Side-chain replacements in a minibinder against an Actinomycetes PRC-barrel domain-containing protein

Target sequence: MSREWRTGTIELLPGYAFVDADGHAVGRAEDVEFTLEGGFVNARLPGVPHTQVVSAPALRLITCTS

Starting binder sequence: SNLPFVHVDLPNGGKYTLGMDFKPPVVAQVERISENRVRARFRFRVRDGIYRGSITVSTRGKSDREIIREIMRRVRRRIERAEEEEAAEEEQQ

The two are predicted to dock like this:
């Protein structure tokens, strides 16, 4: 399985959130760059200088755009 | 796996399945804090309490994947320890 960066929309289950570029907690993020790891996702949100790692049980849906 | 998993919708109509080997639901913020160290900050719930955790991992001699896996393994242990402590306190009253 290739470990390549993908782009898409990531939606989290209720109670979980990314932190966006403005410092706000968001349950859904678009244009996220991410890798699929065994059991979790390593994500880079637009304008956020650090990565955010999400375990599979916190995810609702991932839709790749490219 | 017999456990629930997350489907990833691909643009060509294909699907990818993300396994549930890591059971605790969590989001961790991973920041570089020095030349050879990263810090992961995370929050989790045990019963009615919300707890915060922070771990620091050396990046020296490790790939990005190795670093992420070490982070998530240590996060799991931290959550499990907190759950054990809550259980022990309840028994002792």
């Amino acid at each position: 399985m290739s470990r390549e960066w993908r782009t898409g929309t990531i939606e989290l289950l209720p109670g979980y959130a990314f932190v966006d570029a403005d410092g706000h907690a968001v349950g859904r993020a678009e244009d996220v760059e991410f890798t699929l790891e065994g059991g979790f996702v390593n994500a880079r949100l637009p304008g956020v200088p650090h990565t955010q790692v999400v375990s599979a049980p916190a995810l609702r849906l991932i839709t790749c755009t490219s | 796996s017999n456990l629930p998993f997350v489907h990833v919708d691909l643009p060509n109509g294909g699907k990818y399945t993300l396994g549930m080997d890591f059971k605790p639901p969590v989001v961790a913020q991973v920041e570089r804090i020095s030349e050879n160290r990263v810090r992961a900050r995370f929050r989790f719930r045990v019963r009615d309490g919300i707890y915060r955790g922070s771990i620091t991992v050396s990046t020296r001699g490790k790939s990005d994947r190795e670093i992420i896996r070490e982070i998530m393994r240590r996060v799991r242990r931290r959550i499990e320890r907190a759950e054990e402590e809550e259980a022990a306190e309840e028994e002792q009253q």

All structures and outcomes described here are computed predictions that have not been checked by measurement.

1. Is M72Q predicted to hold the target more firmly than the starting design, the first baseline? Met72, in the binder's first helix, rests against target Phe40 and Val53. Result: No, far less firmly. The model finds no reliable placement for the binder. Glutamine is close to methionine in size, so the likely problem is a polar amide on a hydrophobic patch.

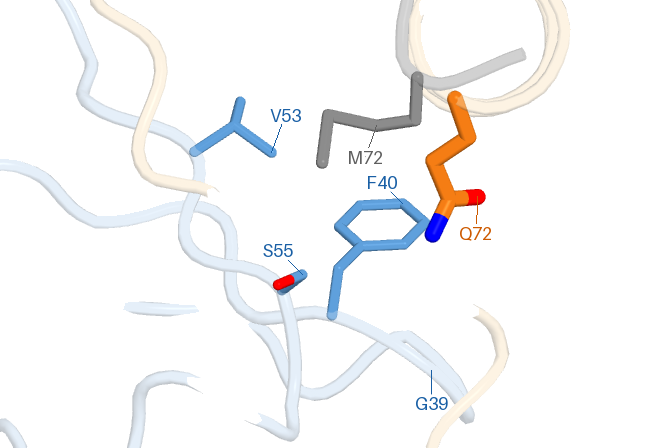
M72Q beside target Phe40 and Val53, with the old side chain gray, the new one orange and target residues blue. Only one of the repeated predictions is pictured each time, with dashes for its possible hydrogen bonds; the discussion ignores those that don't recur across predictions.

2. Rank D9F+P11L against the baseline: which should bind more strongly? Binder Asp9 pairs its backbone with target Ile62 and Cys64 and touches Thr63, while binder Pro11 lies along target Cys64, Thr65 and Ser66. Result: The baseline, by a wide predicted margin. The variant has no dependable binding position. Either replacement might disturb the pairing at this end of the binder's first strand.

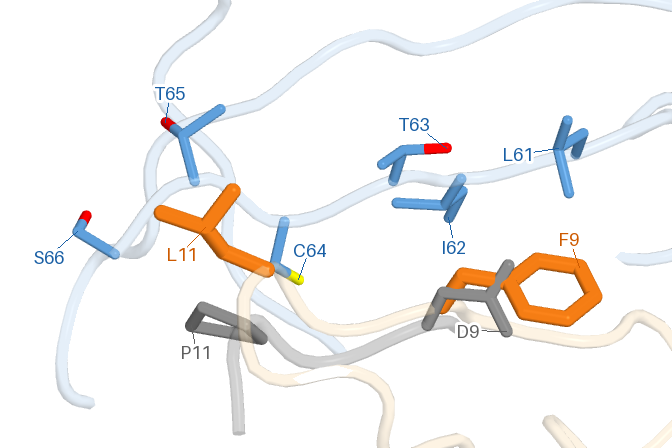
D9F+P11L with target residues Leu61 through Ser66.

3. Does L18E+A28M+M72F strengthen predicted binding? Binder Leu18 touches target Ala56, binder Ala28 pairs its backbone with target Val53, and binder Met72 covers target Phe40 and Val53. Result: No, modelled binding gets much weaker, and the complex becomes uncertain. A charge in nonpolar surroundings or crowding near target Val53 could be responsible.

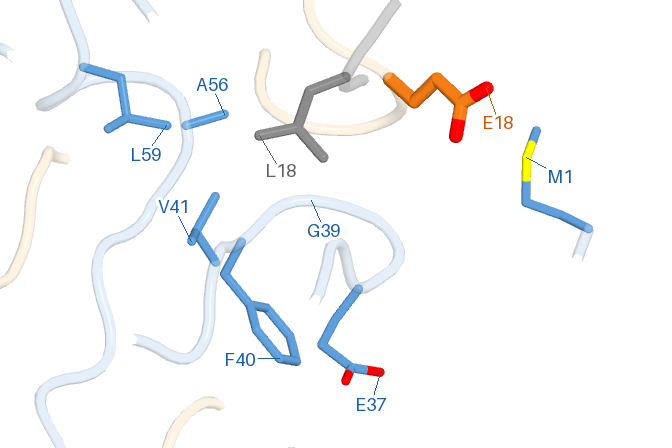
L18E laid onto the earlier design's pose, near target Val41, Ala56 and Leu59.

4. Is L10F+F22L+R65Y worth making? Binder Leu10 meets target Cys64, binder Phe22 meets target Ser55, and binder Arg65 only grazes target Arg3 and Glu37. Result: Probably not; binding is predicted to fall sharply. With separate sites changed together and no trustworthy structure, the cause stays open.

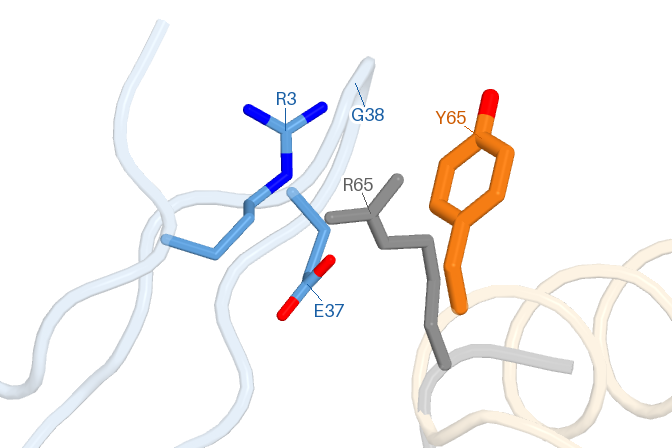
R65Y laid onto the earlier design's pose, near target Arg3, Glu37 and Gly38.

5. How does F22V+A28F compare with the baseline in predicted affinity? Binder Phe22 leans on target Ser55, and binder Ala28 shares backbone hydrogen bonding with target Val53. Result: It falls far short in the model, which cannot settle on a bound arrangement. Valine may leave a gap in the loop, or phenylalanine may be too bulky for the paired strand.

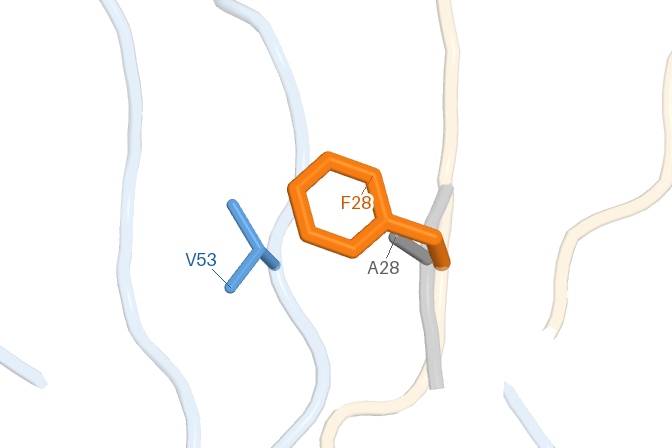
A28F beside target Val53.

6. Would F22L+E31K be expected to grip the target more firmly? Binder Phe22 contacts target Ser55, and Glu31, in the binder's third strand, contacts target His50. Result: No, much less firmly by prediction, with no credible docking. Every variant so far that removes binder Phe22 fares badly, which suggests that its ring matters, though other replacements always accompany the loss.

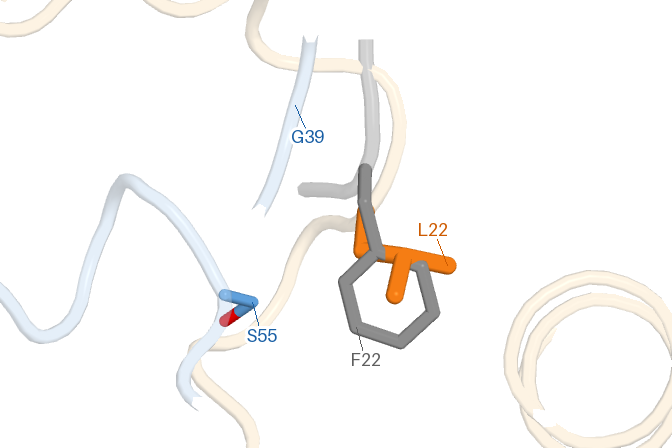
F22L with target Gly39 and Ser55.

7. Which is predicted to bind more strongly, A28V or the baseline? Ala28, in the binder's third strand, meets target Val53 backbone to backbone. Result: The variant appears stronger in the model and becomes the baseline. Val28 keeps that pairing and adds no contact, so contacts alone do not explain the gain. Valine's branched side chain favors strand geometry and may help hold this edge ready to pair.

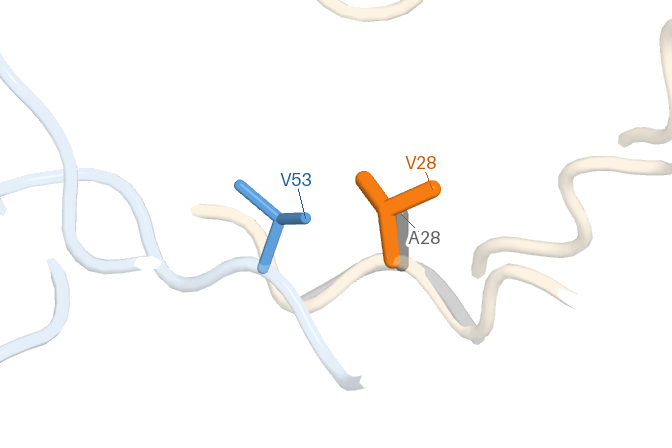
A28V beside target Val53.

8. Does V8L+L10M improve modelled binding? In the binder's first strand, Val8 sits against target Leu36 and Ile62, and Leu10 against target Cys64. Result: No, binding is predicted to weaken. The new side chains keep the same partners, leaving no obvious explanation. Leucine may suit the strand less well than valine, or flexible methionine may cost more to hold still.

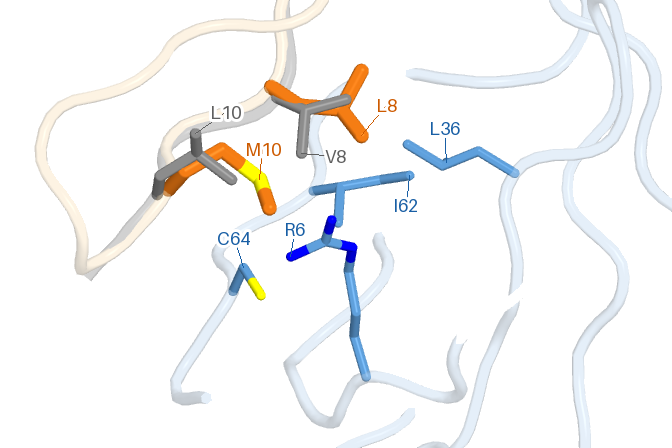
V8L+L10M with target Leu36, Ile62 and Cys64.

9. Is Q29T worthwhile? In the baseline, binder Gln29 hydrogen-bonds to target His50 and Gln52 and also lies against the latter. Result: Probably not; a drop in binding is predicted. Thr29 touches target His50, but the hydrogen bonds disappear. Threonine is polar too, yet seems too short to reach these partners as glutamine's amide does.

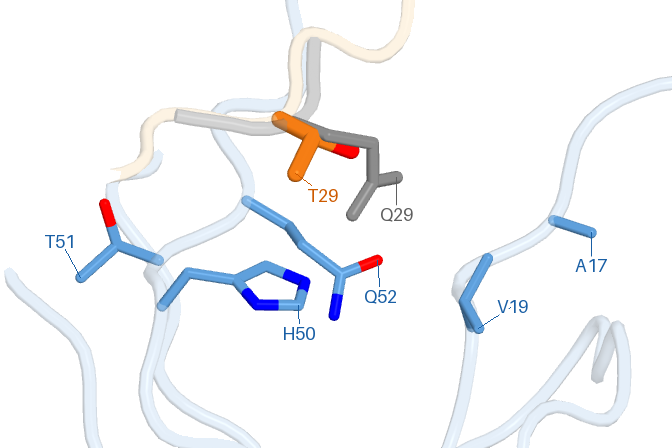
Q29T with target His50, Thr51 and Gln52.

10. Where does Y16H+V28T stand against the baseline in computed affinity? Binder Tyr16 rests on target Leu36, and binder Val28 pairs with the backbone of target Val53. Result: Its predicted affinity is far lower, and its placement is unreliable. Threonine is a more polar match for valine's shape, and histidine is smaller than tyrosine, so lost nonpolar surface at either site is a plausible cause.

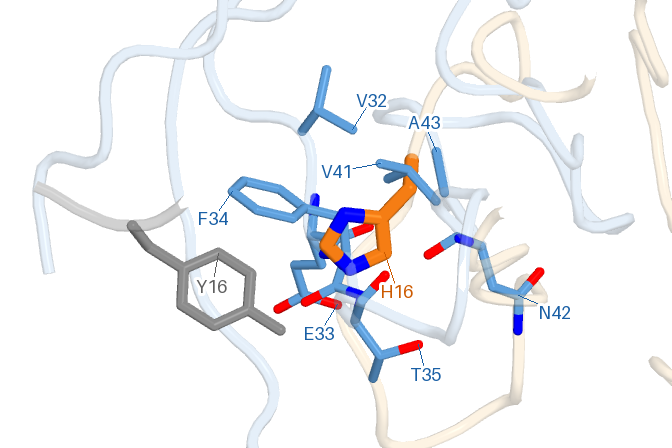
Y16H laid onto the earlier design's pose, with target Phe34, Thr35 and Val41.

11. Does P24H+R69H leave the target more firmly bound in the model? Binder Pro24 hydrogen-bonds through its backbone to target Ser55, while binder Arg69 just brushes target Phe40. Result: Yes, firmer binding is predicted, and both replacements join the baseline. His24 preserves the backbone bond, while His69 settles against target Phe40 and hydrogen-bonds to target Glu37. A compact polar ring seems suited to these aromatic and acidic neighbors, although neither replacement is tested alone.

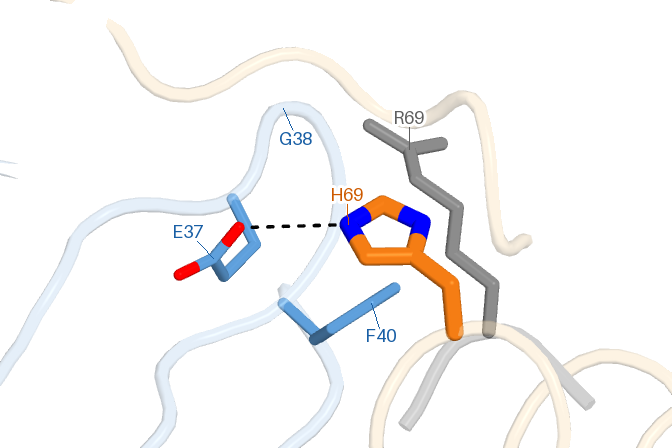
R69H with target Glu37, Gly38 and Phe40.

12. Rank R65T against the baseline: which has the stronger predicted binding? Binder Arg65 now forms a salt bridge with target Glu37 but also sits near positively charged target Arg3. Result: Neither; they look equivalent in the model, and Arg65 stays. Thr65 hardly reaches either residue, so losing an attraction and a repulsion together may roughly cancel.

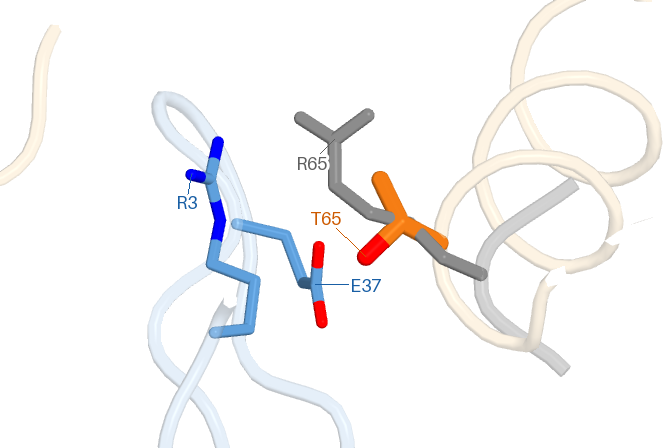
R65T with target Arg3 and Glu37.

13. Does P11Y+L18F+V27I strengthen computed binding? Binder Pro11 lines target Cys64 through Ser66, binder Leu18 touches target Ala56, and binder Val27 meets target Tyr16 and Val54. Result: No, weaker binding is expected. Tyr11 adds backbone pairing with target Cys64, and Ile27 additionally reaches target Ala17. Phe18 spreads across target Leu36, Gly39, Phe40, Val41, Ala56 and Leu59. The wider contact does not account for the decline; perhaps the larger side chains bring strain.

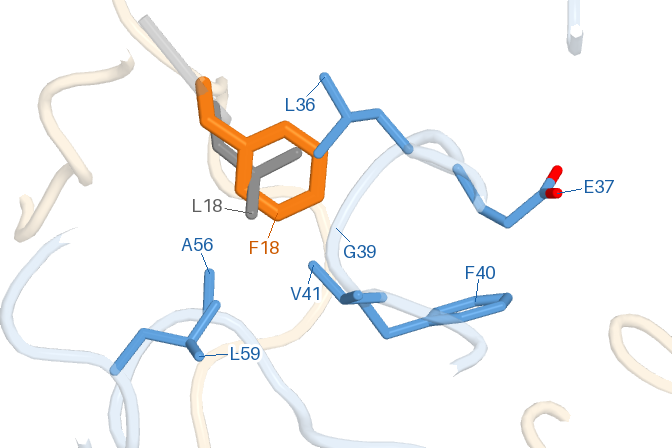
L18F among target Leu36, Phe40, Val41, Ala56 and Leu59.

14. Is H7V+P25N+M72A worth adopting? Binder His7 pairs its backbone with target Ile62, binder Pro25 nestles against target Tyr16, Pro57 and Ala58, and binder Met72 covers target Phe40 and Val53. Result: Probably not; a steep loss of binding is predicted, and no convincing complex emerges. Alanine would leave the hydrophobic patch poorly covered, in keeping with M72Q, but the other replacements may contribute.

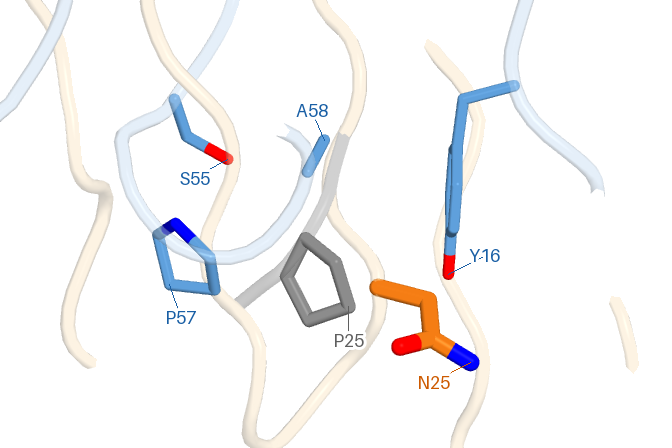
P25N laid onto the earlier design's pose, near target Tyr16, Pro57 and Ala58.

15. How does the expected affinity of D9F+L10Y+P25F compare with the baseline's? Binder Asp9 pairs with target Ile62 and Cys64, binder Leu10 touches that cysteine, and binder Pro25 meets target Tyr16, Pro57 and Ala58. Result: It is predicted to fall far below. The binder cannot be placed with confidence, possibly because aromatic rings overcrowd sites that fit smaller residues.

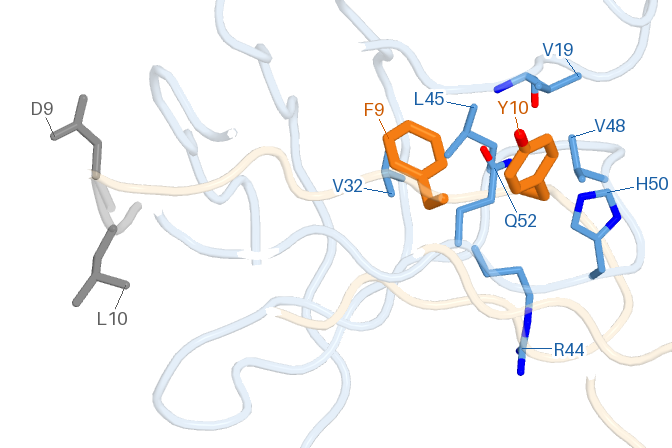
D9F+L10Y laid onto the earlier design's pose, with target Val19, Arg44, His50 and Gln52.

16. Is D9L+M20R+E31R predicted to hold the target more firmly? Besides its backbone pairing, binder Asp9 touches target Thr63. Binder Met20 rests on target Ala56 and Pro57, and binder Glu31 now only skims target His50. Result: Yes, more firmly in the model, and all three enter the baseline. Leu9 keeps the pairing and lies against target Leu61, while Arg31 contacts and hydrogen-bonds to target His50. Arg20 has no lasting partner, but neighboring binder Gly19 gains backbone bonding with target Gly38. Binder Val6 loses contact with target Ala56 and Leu59. The new hydrophobic contact and hydrogen bonds may outweigh the losses, though the credit cannot be divided.

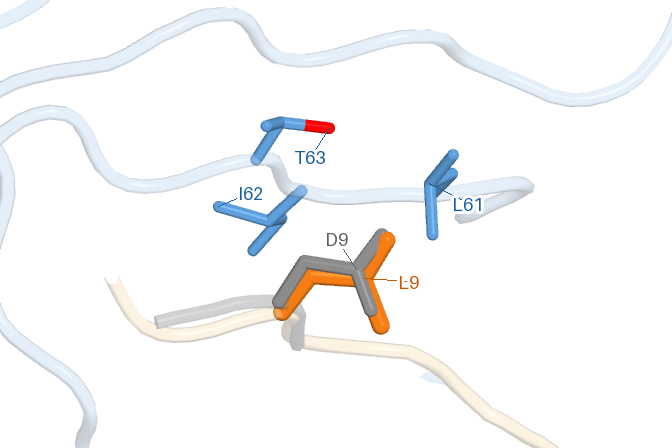
D9L with target Leu61, Ile62 and Thr63.

17. Which should bind more strongly, V6M+P25Y or the baseline? Binder Val6 lies at the fringe of target Arg60 and Leu61, and binder Pro25 fits against target Tyr16, Pro57 and Ala58. Result: The baseline is predicted to bind far more strongly. Met6 remains peripheral, while Tyr25 keeps target Tyr16 and Pro57 but trades Ala58 for Leu13. Proline's small, rigid ring may shape this loop in a way that asparagine, phenylalanine and tyrosine cannot, though no trial isolates it.

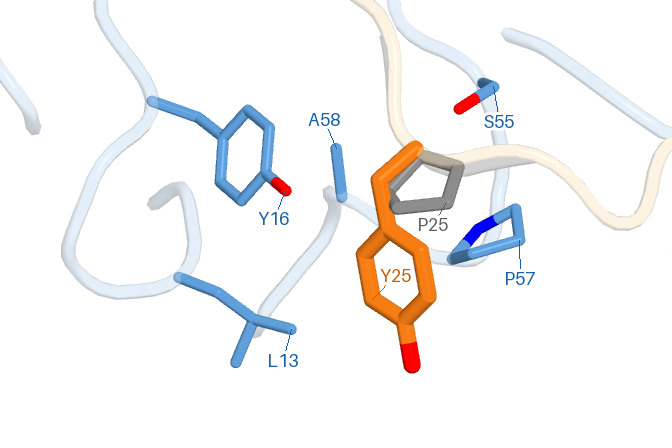
P25Y with target Leu13, Tyr16, Pro57 and Ala58.

18. Does K23L+V28Y strengthen binding in the model? Binder Lys23 makes glancing contact with target Pro57, and binder Val28 pairs with target Val53. Result: No, predicted binding gets much weaker. Leu23 finds no stable contact. Tyr28 keeps the pairing and presses on target Val53, and binder Val6 regains target Leu59. However, binder Met72 loses target Val53, and binder His69 loses its hydrogen bond to target Glu37. The large ring may be pushing the helix aside, although K23L could share the blame.

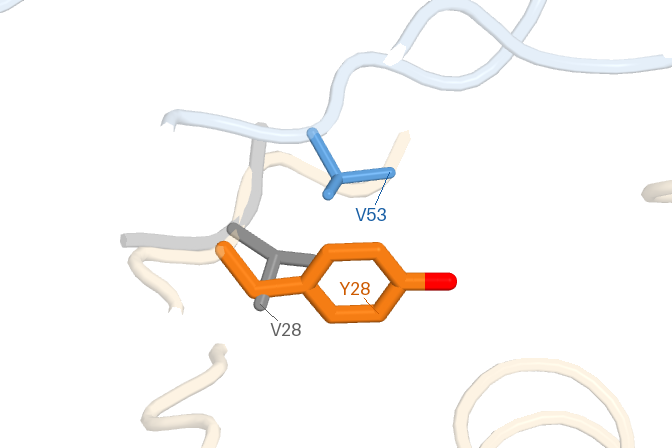
V28Y beside target Val53.

The best design comes from trial 16, carries D9L+M20R+P24H+A28V+E31R+R69H, and is predicted to bind far better than the start, with a confidently modelled interface.

Final binder sequence: SNLPFVHVLLPNGGKYTLGRDFKHPVVVQVRRISENRVRARFRFRVRDGIYRGSITVSTRGKSDREIIHEIMRRVRRRIERAEEEEAAEEEQQ

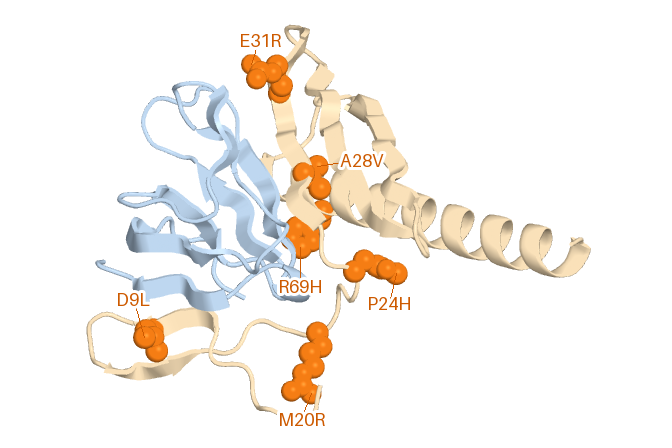
The whole final complex, with the target pale blue, the binder pale orange and side chains that differ from the start as orange spheres.

The predictions favor a binder that pairs with the target's strand edges: binder positions 7 and 9 along target Ile62 and Cys64, and binder positions 26, 28 and 30 along target Ser55, Val53 and Thr51. Single replacements give the clearest side-chain guidance. They support compact, strand-forming valine at binder position 28, a long hydrogen-bonding glutamine at 29, and hydrophobic methionine at 72, which joins binder Ile68 over target Phe40 and Val53.

Combined replacements more tentatively favor the binder's hydrophobic Leu9, hydrogen-bonding Arg31 and His69, aromatic Phe22 and rigid Pro25, along with keeping Val8 and Leu10. Binder position 65 accepts arginine or threonine. The predictions argue against a polar residue at binder position 72, a shorter one at 29, and probably bulky ones at 25 and 28, even when the extra bulk makes new contacts with the target.